The target was a type II toxin-antitoxin system RelE/ParE family toxin from a Betaproteobacteria bacterium.

Target sequence: MTRRVILRERAQNDLRSAFEWYESQRRGLGEAFLAAVGERLESIAAFPNANPVIWREMRRAIVSRFPYLVFYIPKAERIDVLAVLHHARNPADWPSR

Starting nanobody, numbered sequentially along the chain: QVQLQESGGGLVQAGGSLRLSCAASGNISSVKAMGWYRQAPGKERELVASITRDGSTNYADSVKGRFTISRDNAKNTVYLQMNSLKPEDTAVYYCAAILKILKYADGTYDGDIAYWGQGTQVTVSS

Backbone model:
């Protein structure tokens, strides 16, 4: 059974903000972004250890076609997504837990 | 941006009924589903009911058979008819306009990427 993916509050806010930004650039682009994130989340759920560890147990996955990174921690019974950030963001802004 | 206007909360005796309404406006073309969540003091927010754009519904086990979600596409409004109310239904009820989540095999929406209303209090007295 695939582990449940939980978006923490920061990750939810990150996605909504990016969605609104992409929609302001071109109608439909935000939907394409969320679809690409969804595909990555499904891949993470299926293969939680496939992406590199970047700090302690936190892993980082790349969103296809968009310059965004998904930060997550696979746990025994679930996968917590901590943040979804533009890859140009300062590493100091990356989540610490 | 999506704006949500909730109404219909209040105080009701056990066994009674309430109907919640939530009208959505703004850039609603990307909203895939709408729903209701609730949060009682000291508890985590939980899904109560959701309805997709195509009319598919999902309910929490605790409310099946008592609550019905429906929508009026002409008004971009969703309704939650709450019957046979119990004191444990007491909570703040939040309308949500859901952009995208992973669907689990049981059809539950996580509601993780959503716009939220301000909430409406439902209090069920014994």
């Amino acid at each position: 059974m695939t582990r449940r993916v939980i978006l923490r509050e920061r990750a939810q806010n990150d996605l909504r903000s990016a969605f609104e930004w992409y929609e302001s650039q071109r109608r439909g682009l935000g939907e394409a972004f969320l679809a690409a994130v969804g595909e990555r989340l499904e891949s993470i759920a299926a293969f939680p250890n496939a992406n590199p560890v970047i700090w302690r147990e936190m892993r980082r996955a790349i969103v296809s076609r968009f310059p965004y990174l998904v930060f997550y921690i696979p746990k025994a019974e679930r996968i917590d997504v901590l943040a979804v950030l533009h890859h140009a963001r300062n590493p100091a802004d990356w989540p610490s837990r | 941006q999506v704006q949500l206007q909730e109404s219909g909360g209040g105080l009701v005796q056990a066994g009674g009924s309430l109907r919640l309404s939530c009208a959505a406006s703004g850039n609603i073309s990307s909203v895939k589903a709408m729903g209701w969540y609730r949060q009682a003091p000291g508890k985590e927010r939980e899904l109560v009911a959701s309805i997709t754009r195509d009319g598919s519904t999902n309910y929490a086990d605790s409310v099946k058979g008592r609550f019905t979600i429906s929508r009026d596409n002409a008004k971009n409004t969703v309704y939650l008819q709450m019957n046979s109310l119990k004191p444990e239904d007491t909570a703040v009820y939040y309308c949500a306009a859901i952009l995208k989540i992973l669907k689990y095999a049981d059809g539950t929406y996580d509601g993780d990427i959503a716009y939220w209303g301000q909430g409406t209090q439902v209090t069920v007295s014994s």

All structures and binding effects described here came from computational prediction, not from experiment.

## Mutant 1

Ile113Pro with Tyr115Glu, both in CDR3, was predicted to impair binding relative to the starting nanobody, the initial reference. Ile113 had packed against target Leu15 and Leu34, while Tyr115 lay against target Arg16 and hydrogen-bonded to Glu20. No reliable pose emerged. Proline may have distorted the loop, or glutamate repelled target Glu20.

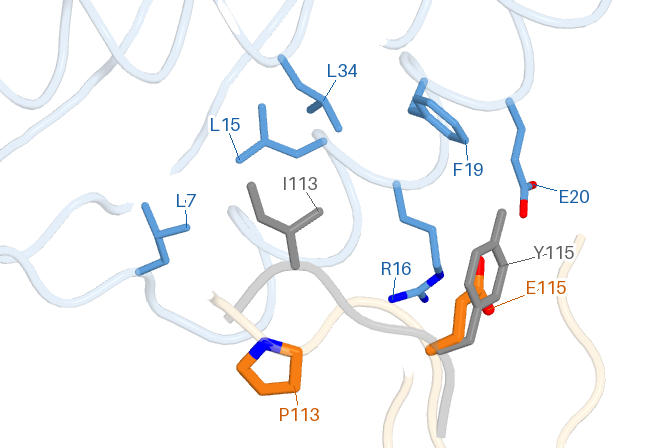
Ile113Pro and Tyr115Glu on the reference pose near target Leu15, Arg16, Glu20 and Leu34, with old side chains gray, new ones orange and target residues blue. Only one of the repeated predictions is pictured each time, with dashes for its possible hydrogen bonds; the text counts only contacts that most of the models share.

## Mutant 2

With Ser29Tyr and Lys32His in CDR1 and Ala114Glu in CDR3, predicted affinity was lower. Ser29 had grazed target Glu31, Lys32 had formed a salt bridge with it, and the Ala114 backbone had bonded to target Arg16. The mutant's placement was uncertain, possibly because mostly neutral histidine replaces lysine poorly.

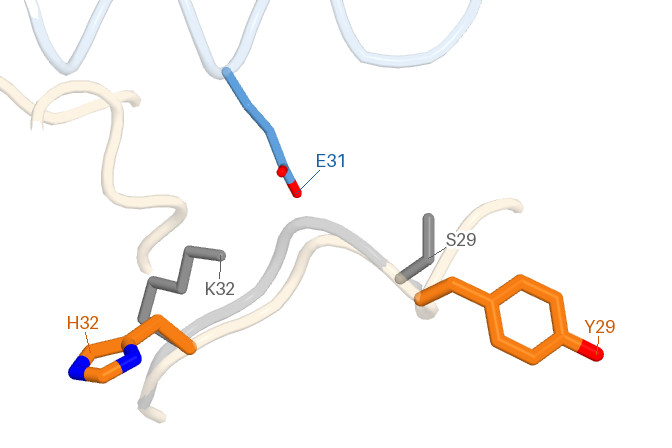
Ser29Tyr and Lys32His on the reference pose beside target Glu31.

## Mutant 3

Asp110Tyr in CDR3 left predicted affinity about the same, and the reference was kept. A salt bridge to target Arg4 gave way to packing on target Val5, and binder Tyr104 gained a hydrogen bond to the target's Arg3 backbone. The gains apparently offset the loss.

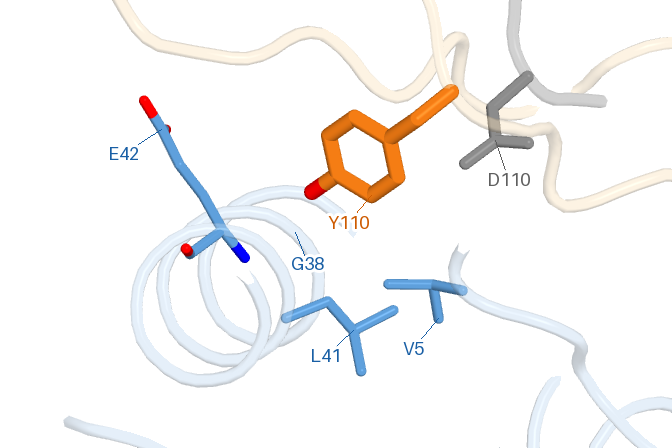
Asp110Tyr near target Val5 and Leu41, with the reference laid onto the mutant's pose.

## Mutant 4

Ala114Trp was predicted to diminish binding, and no dependable pose was found. Alanine had bonded to target Arg16 through its backbone, which tryptophan could also do, so that contact did not explain the result.

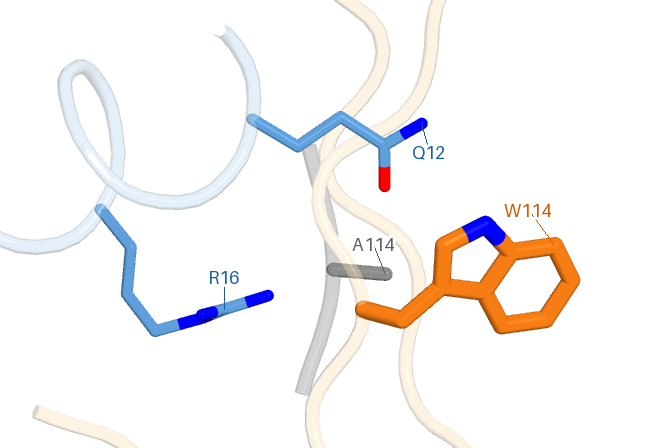
Ala114Trp near target Gln12 and Arg16.

## Mutant 5

Combining Leu102Ile and Asp110Leu in CDR3 lowered predicted affinity and left the pose unresolved. Leu102 had only brushed target Gly38 and Leu41. Leucine at 110 could not retain the salt bridge to target Arg4, but mutant 3 had tolerated that loss, making it an incomplete explanation.

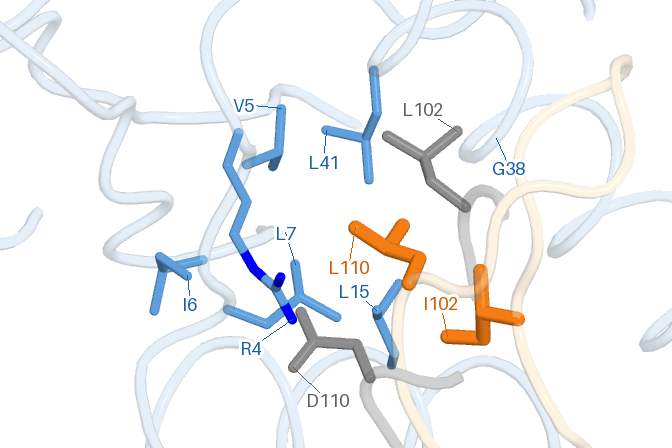
Asp110Leu and Leu102Ile near target Arg4, Val5, Gly38 and Leu41.

## Mutant 6

Ser30Tyr with Ile113Arg was predicted to impair binding. Ser30 in CDR1 had rested against target Phe19 and hydrogen-bonded to Glu31. The model could not place the mutant confidently; tyrosine may have crowded that site, or arginine brought charge against target Leu15 and Leu34.

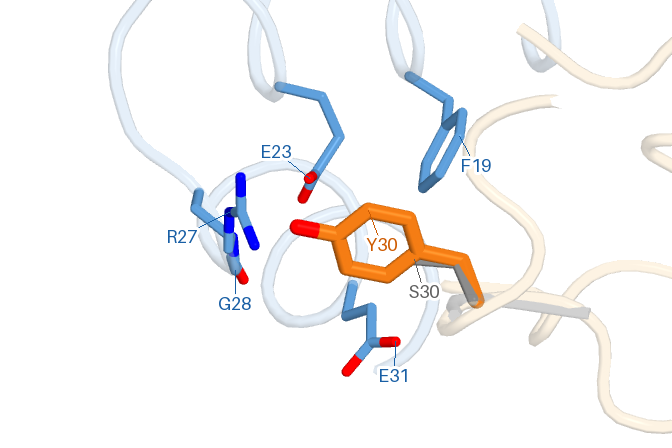
Ser30Tyr on the reference pose near target Phe19, Glu23 and Glu31.

## Mutant 7

Predicted affinity was lower for Lys32His, Lys100Met and Tyr115Arg together. These changes removed the lysine paired with target Glu31, the CDR3 lysine lying on target Leu34, and the ring against target Arg16 and Glu20. Without a trustworthy pose, their effects could not be separated.

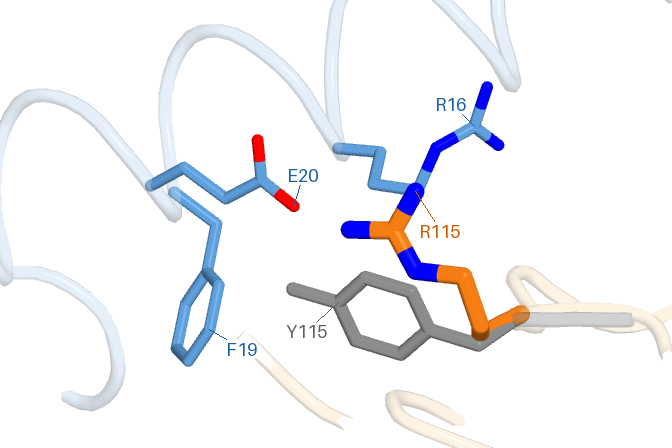
Tyr115Arg on the reference pose near target Arg16, Phe19 and Glu20.

## Mutant 8

Ser30Glu, Tyr104Trp and Tyr115Phe were jointly predicted to diminish binding, with no well-defined complex. Glutamate put a like charge where serine had bonded to target Glu31, tryptophan enlarged the CDR3 ring against target Arg4, and phenylalanine lacked the hydroxyl suited to target Glu20. Any could have contributed.

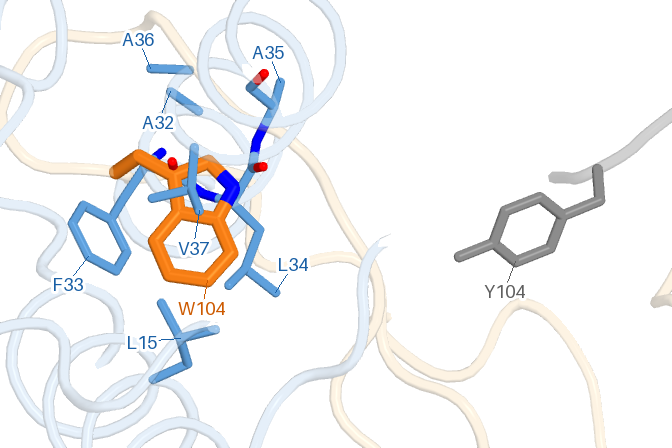
Tyr104Trp on the reference pose, with target Leu15, Phe33, Leu34 and Val37.

## Mutant 9

Lys100Leu, Lys103Asn and Ile113Leu were predicted to boost binding greatly, and this mutant became the reference. The pose shifted. Leu113 kept isoleucine's contacts with target Leu15 and Leu34 and added Gln12. Asn103, replacing a lysine with no stable partner, packed on target Arg4 and bonded to the Val5 backbone. Leu100 only skimmed target Leu34, Val37, Gly38 and Leu41, although it plausibly suited that nonpolar surface better than lysine.

Elsewhere, binder Asn27 bonded to target Glu23, and binder Leu102 reached target Leu7. No single change could be credited.

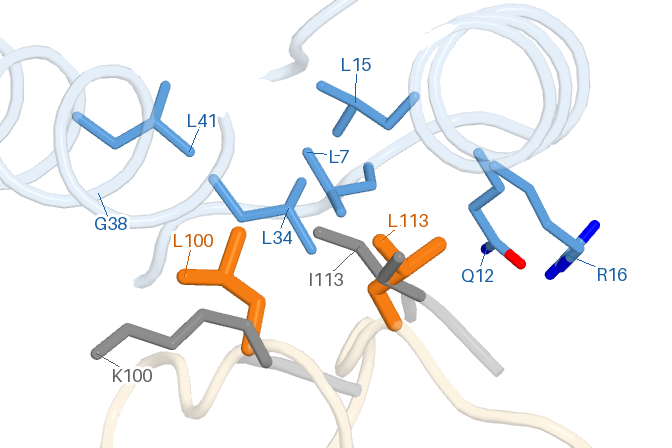
Ile113Leu and Lys100Leu near target Gln12, Leu15, Leu34 and Gly38.

## Mutant 10

Asp112Ala in CDR3 was predicted to improve binding and was carried forward. Aspartate had made no persistent contact, and alanine merely grazed target Leu7. Binder Leu102 moved from target Leu7 to Val5, Gly38 and Glu42, while binder Asn103 released target Arg4 and Val5. Removing an unpaired charge beside a hydrophobic surface may have let the loop settle differently.

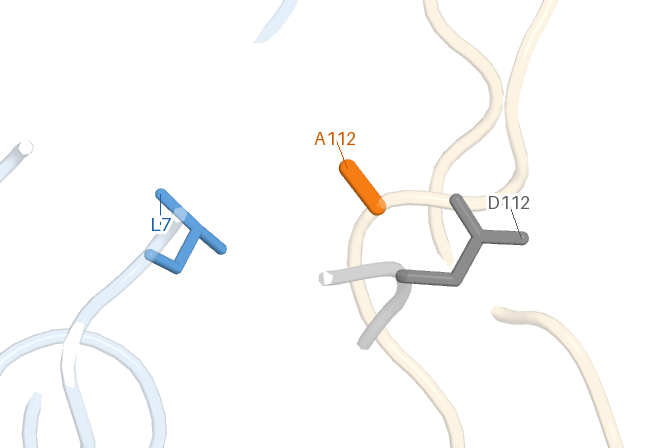
Asp112Ala beside target Leu7.

## Mutant 11

Lys32Ser with Leu113Met gave much lower predicted affinity and no credible pose. Serine could not form the salt bridge to target Glu31. Methionine, though hydrophobic, may have fitted less well than leucine among target Leu7, Gln12, Leu15, Arg16 and Leu34.

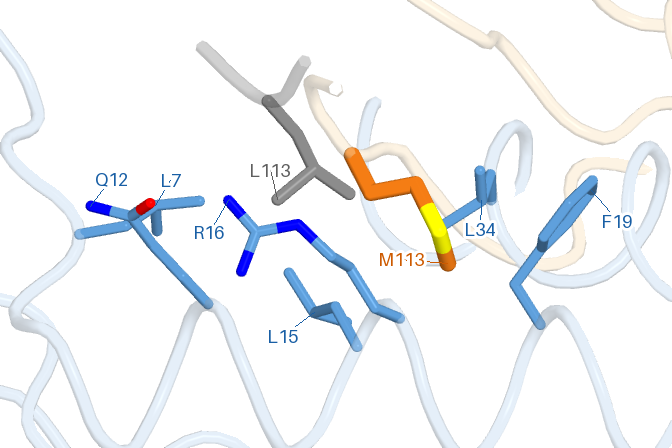
Leu113Met on the reference pose near target Leu7, Leu15 and Leu34.

## Mutant 12

Leu99Gln in CDR3 was predicted to impair binding severely. Leucine had packed against target Phe19 and Leu34, whereas the mutant could not be positioned reliably. A polar amide was probably a poor partner for these hydrophobic side chains.

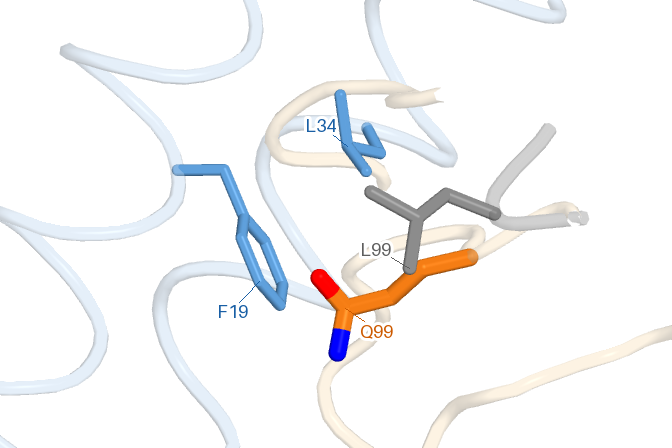
Leu99Gln on the reference pose near target Phe19 and Leu34.

## Mutant 13

For Leu99Ile, Ala105Asn and Asp106Ser, all in CDR3, predicted affinity was far lower. Ile99 still met target Phe19 and Leu34, but positions 105 and 106 lost their faint contacts with the target's N-terminus. Binder Leu102 also left target Glu42, binder Leu113 left target Leu7, and binder Tyr104 lost a bond to the target's Val5 backbone. The loop seemed to loosen, though the responsible change was unclear.

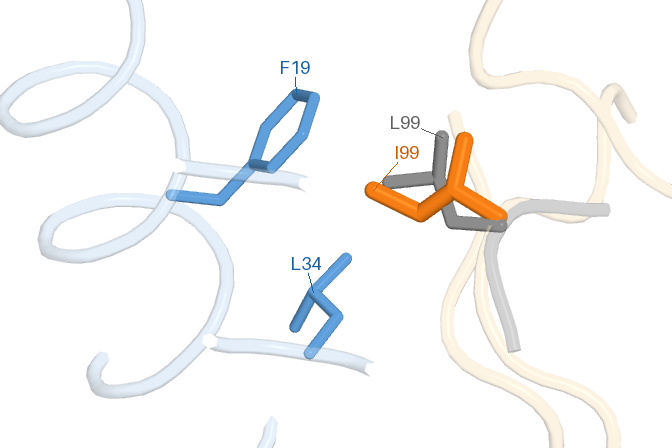
Leu99Ile against target Phe19 and Leu34.

## Mutant 14

Leu113His was predicted to diminish binding sharply, and the pose became uncertain. A flat, polar ring likely could not reproduce leucine's fit against target Leu7, Leu15 and Leu34.

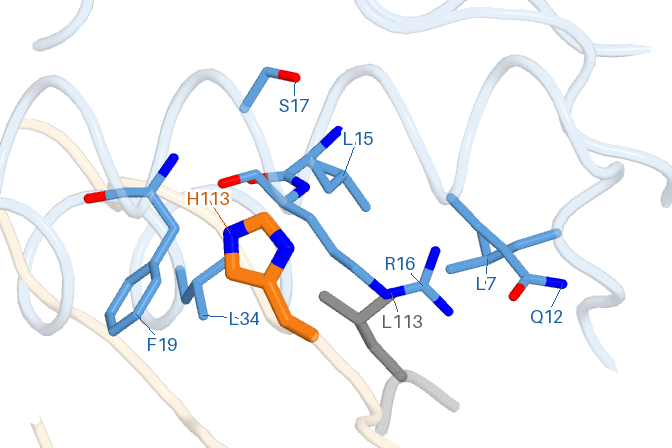
Leu113His on the reference pose near target Leu7, Gln12, Leu15 and Leu34.

## Mutant 15

Asp110Tyr with Ala114Phe raised predicted affinity, giving a new reference. Tyr110 exchanged the salt bridge to target Arg4 for packing against it and bonded to the target's Val5 backbone. Binder Tyr104 lost its own bond there, along with contacts to target Thr2 and Ala45. The Phe114 backbone kept the bond to target Arg16 and, like that of binder Ala112, gained one to target Gln12.

This added hydrogen bonding may explain the gain. Asp110Tyr alone had been neutral, but in an earlier background, so neither change could take sole credit.

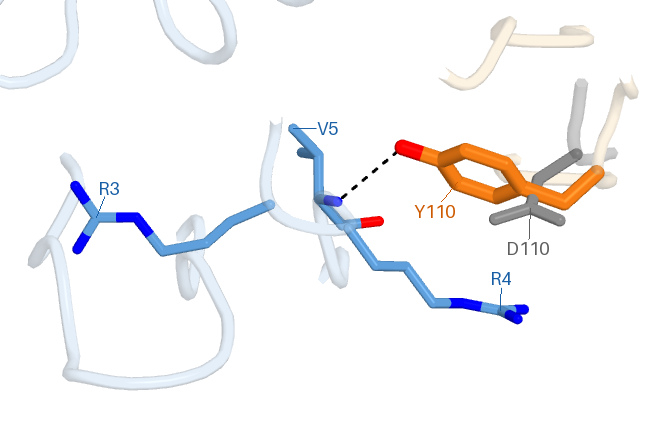
Asp110Tyr near target Arg3, Arg4 and Val5.

## Mutant 16

Ser29Lys, Leu113Arg and Tyr115Leu were predicted to impair binding heavily, leaving no convincing pose. Ser29 had scarcely contacted target Glu31. The likelier causes were a charge at leucine's site among target Leu7, Leu15 and Leu34, and loss of the tyrosine bonded to target Glu20.

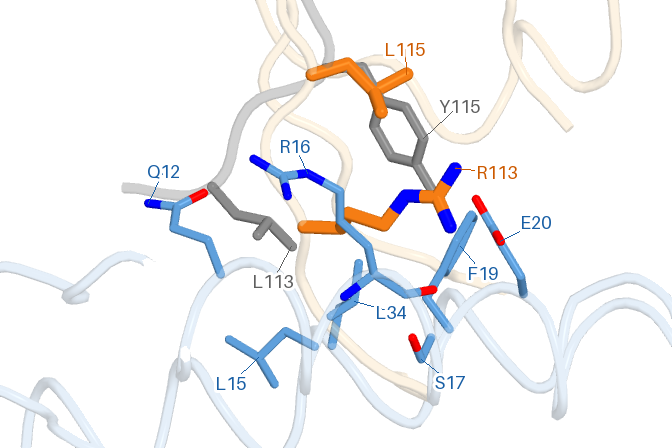
Leu113Arg and Tyr115Leu on the reference pose near target Leu15, Arg16, Glu20 and Leu34.

## Mutant 17

Predicted affinity was essentially unchanged by Asn103Lys, which was not adopted. Asparagine had bonded to target Glu42 through both backbone and side chain. Lysine kept only the backbone bond, suggesting that the side chain mattered little here.

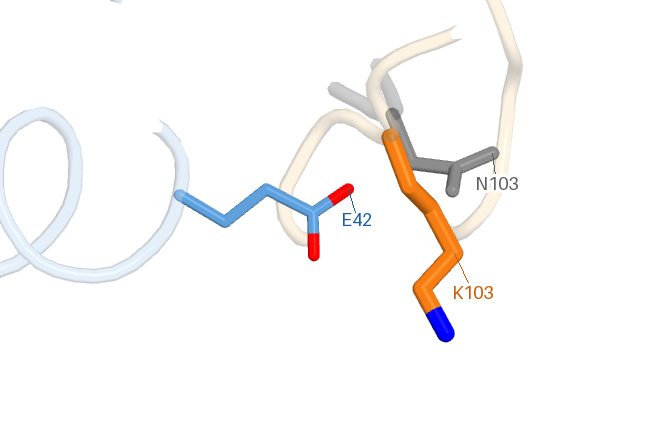
Asn103Lys beside target Glu42.

## What the predictions favored

The best design was mutant 15, which carried Lys100Leu, Lys103Asn, Asp110Tyr, Asp112Ala, Ile113Leu and Ala114Phe. It had a confidently modelled interface and far higher predicted affinity than the starting nanobody.

Its sequence was: QVQLQESGGGLVQAGGSLRLSCAASGNISSVKAMGWYRQAPGKERELVASITRDGSTNYADSVKGRFTISRDNAKNTVYLQMNSLKPEDTAVYYCAAILLILNYADGTYYGALFYWGQGTQVTVSS

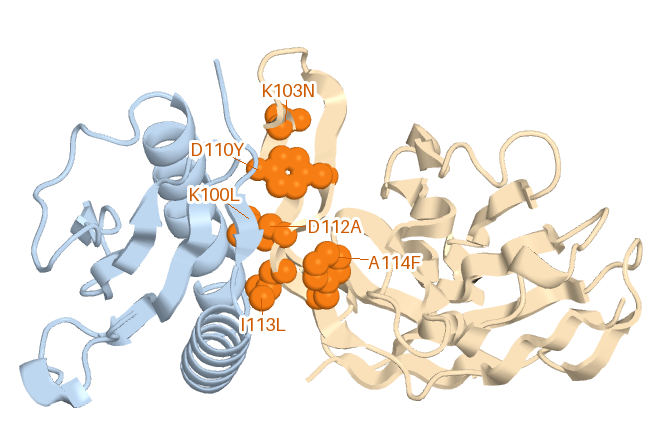
The final complex, with the target pale blue, the binder pale orange and side chains that differ from the start as orange spheres.

The predictions favored CDR3 leucines across the target's largely hydrophobic face: Leu99 on Phe19 and Leu34, Leu113 on Leu7, Leu15 and Leu34, and Leu100 and Leu102 around Gly38. A small, neutral residue was preferred to aspartate at binder position 112.

Polar contacts bordered this core. Binder Lys32 paired with target Glu31, binder Tyr115 bonded to target Glu20, and binder Asn27 to target Glu23. Binder Tyr104 and Tyr110 lay against target Arg4, while the binder backbone at 112 and 114 engaged target Gln12, and at 114 also Arg16. Position 103 accepted asparagine or lysine.

The clearest things to avoid were polar side chains at binder positions 99 and 113, and tryptophan at 114, at least in the starting background. Replacing binder Ser30, Lys32 or Tyr115 always accompanied lower predicted affinity, but only in combination with other changes, so the case for keeping them was less direct.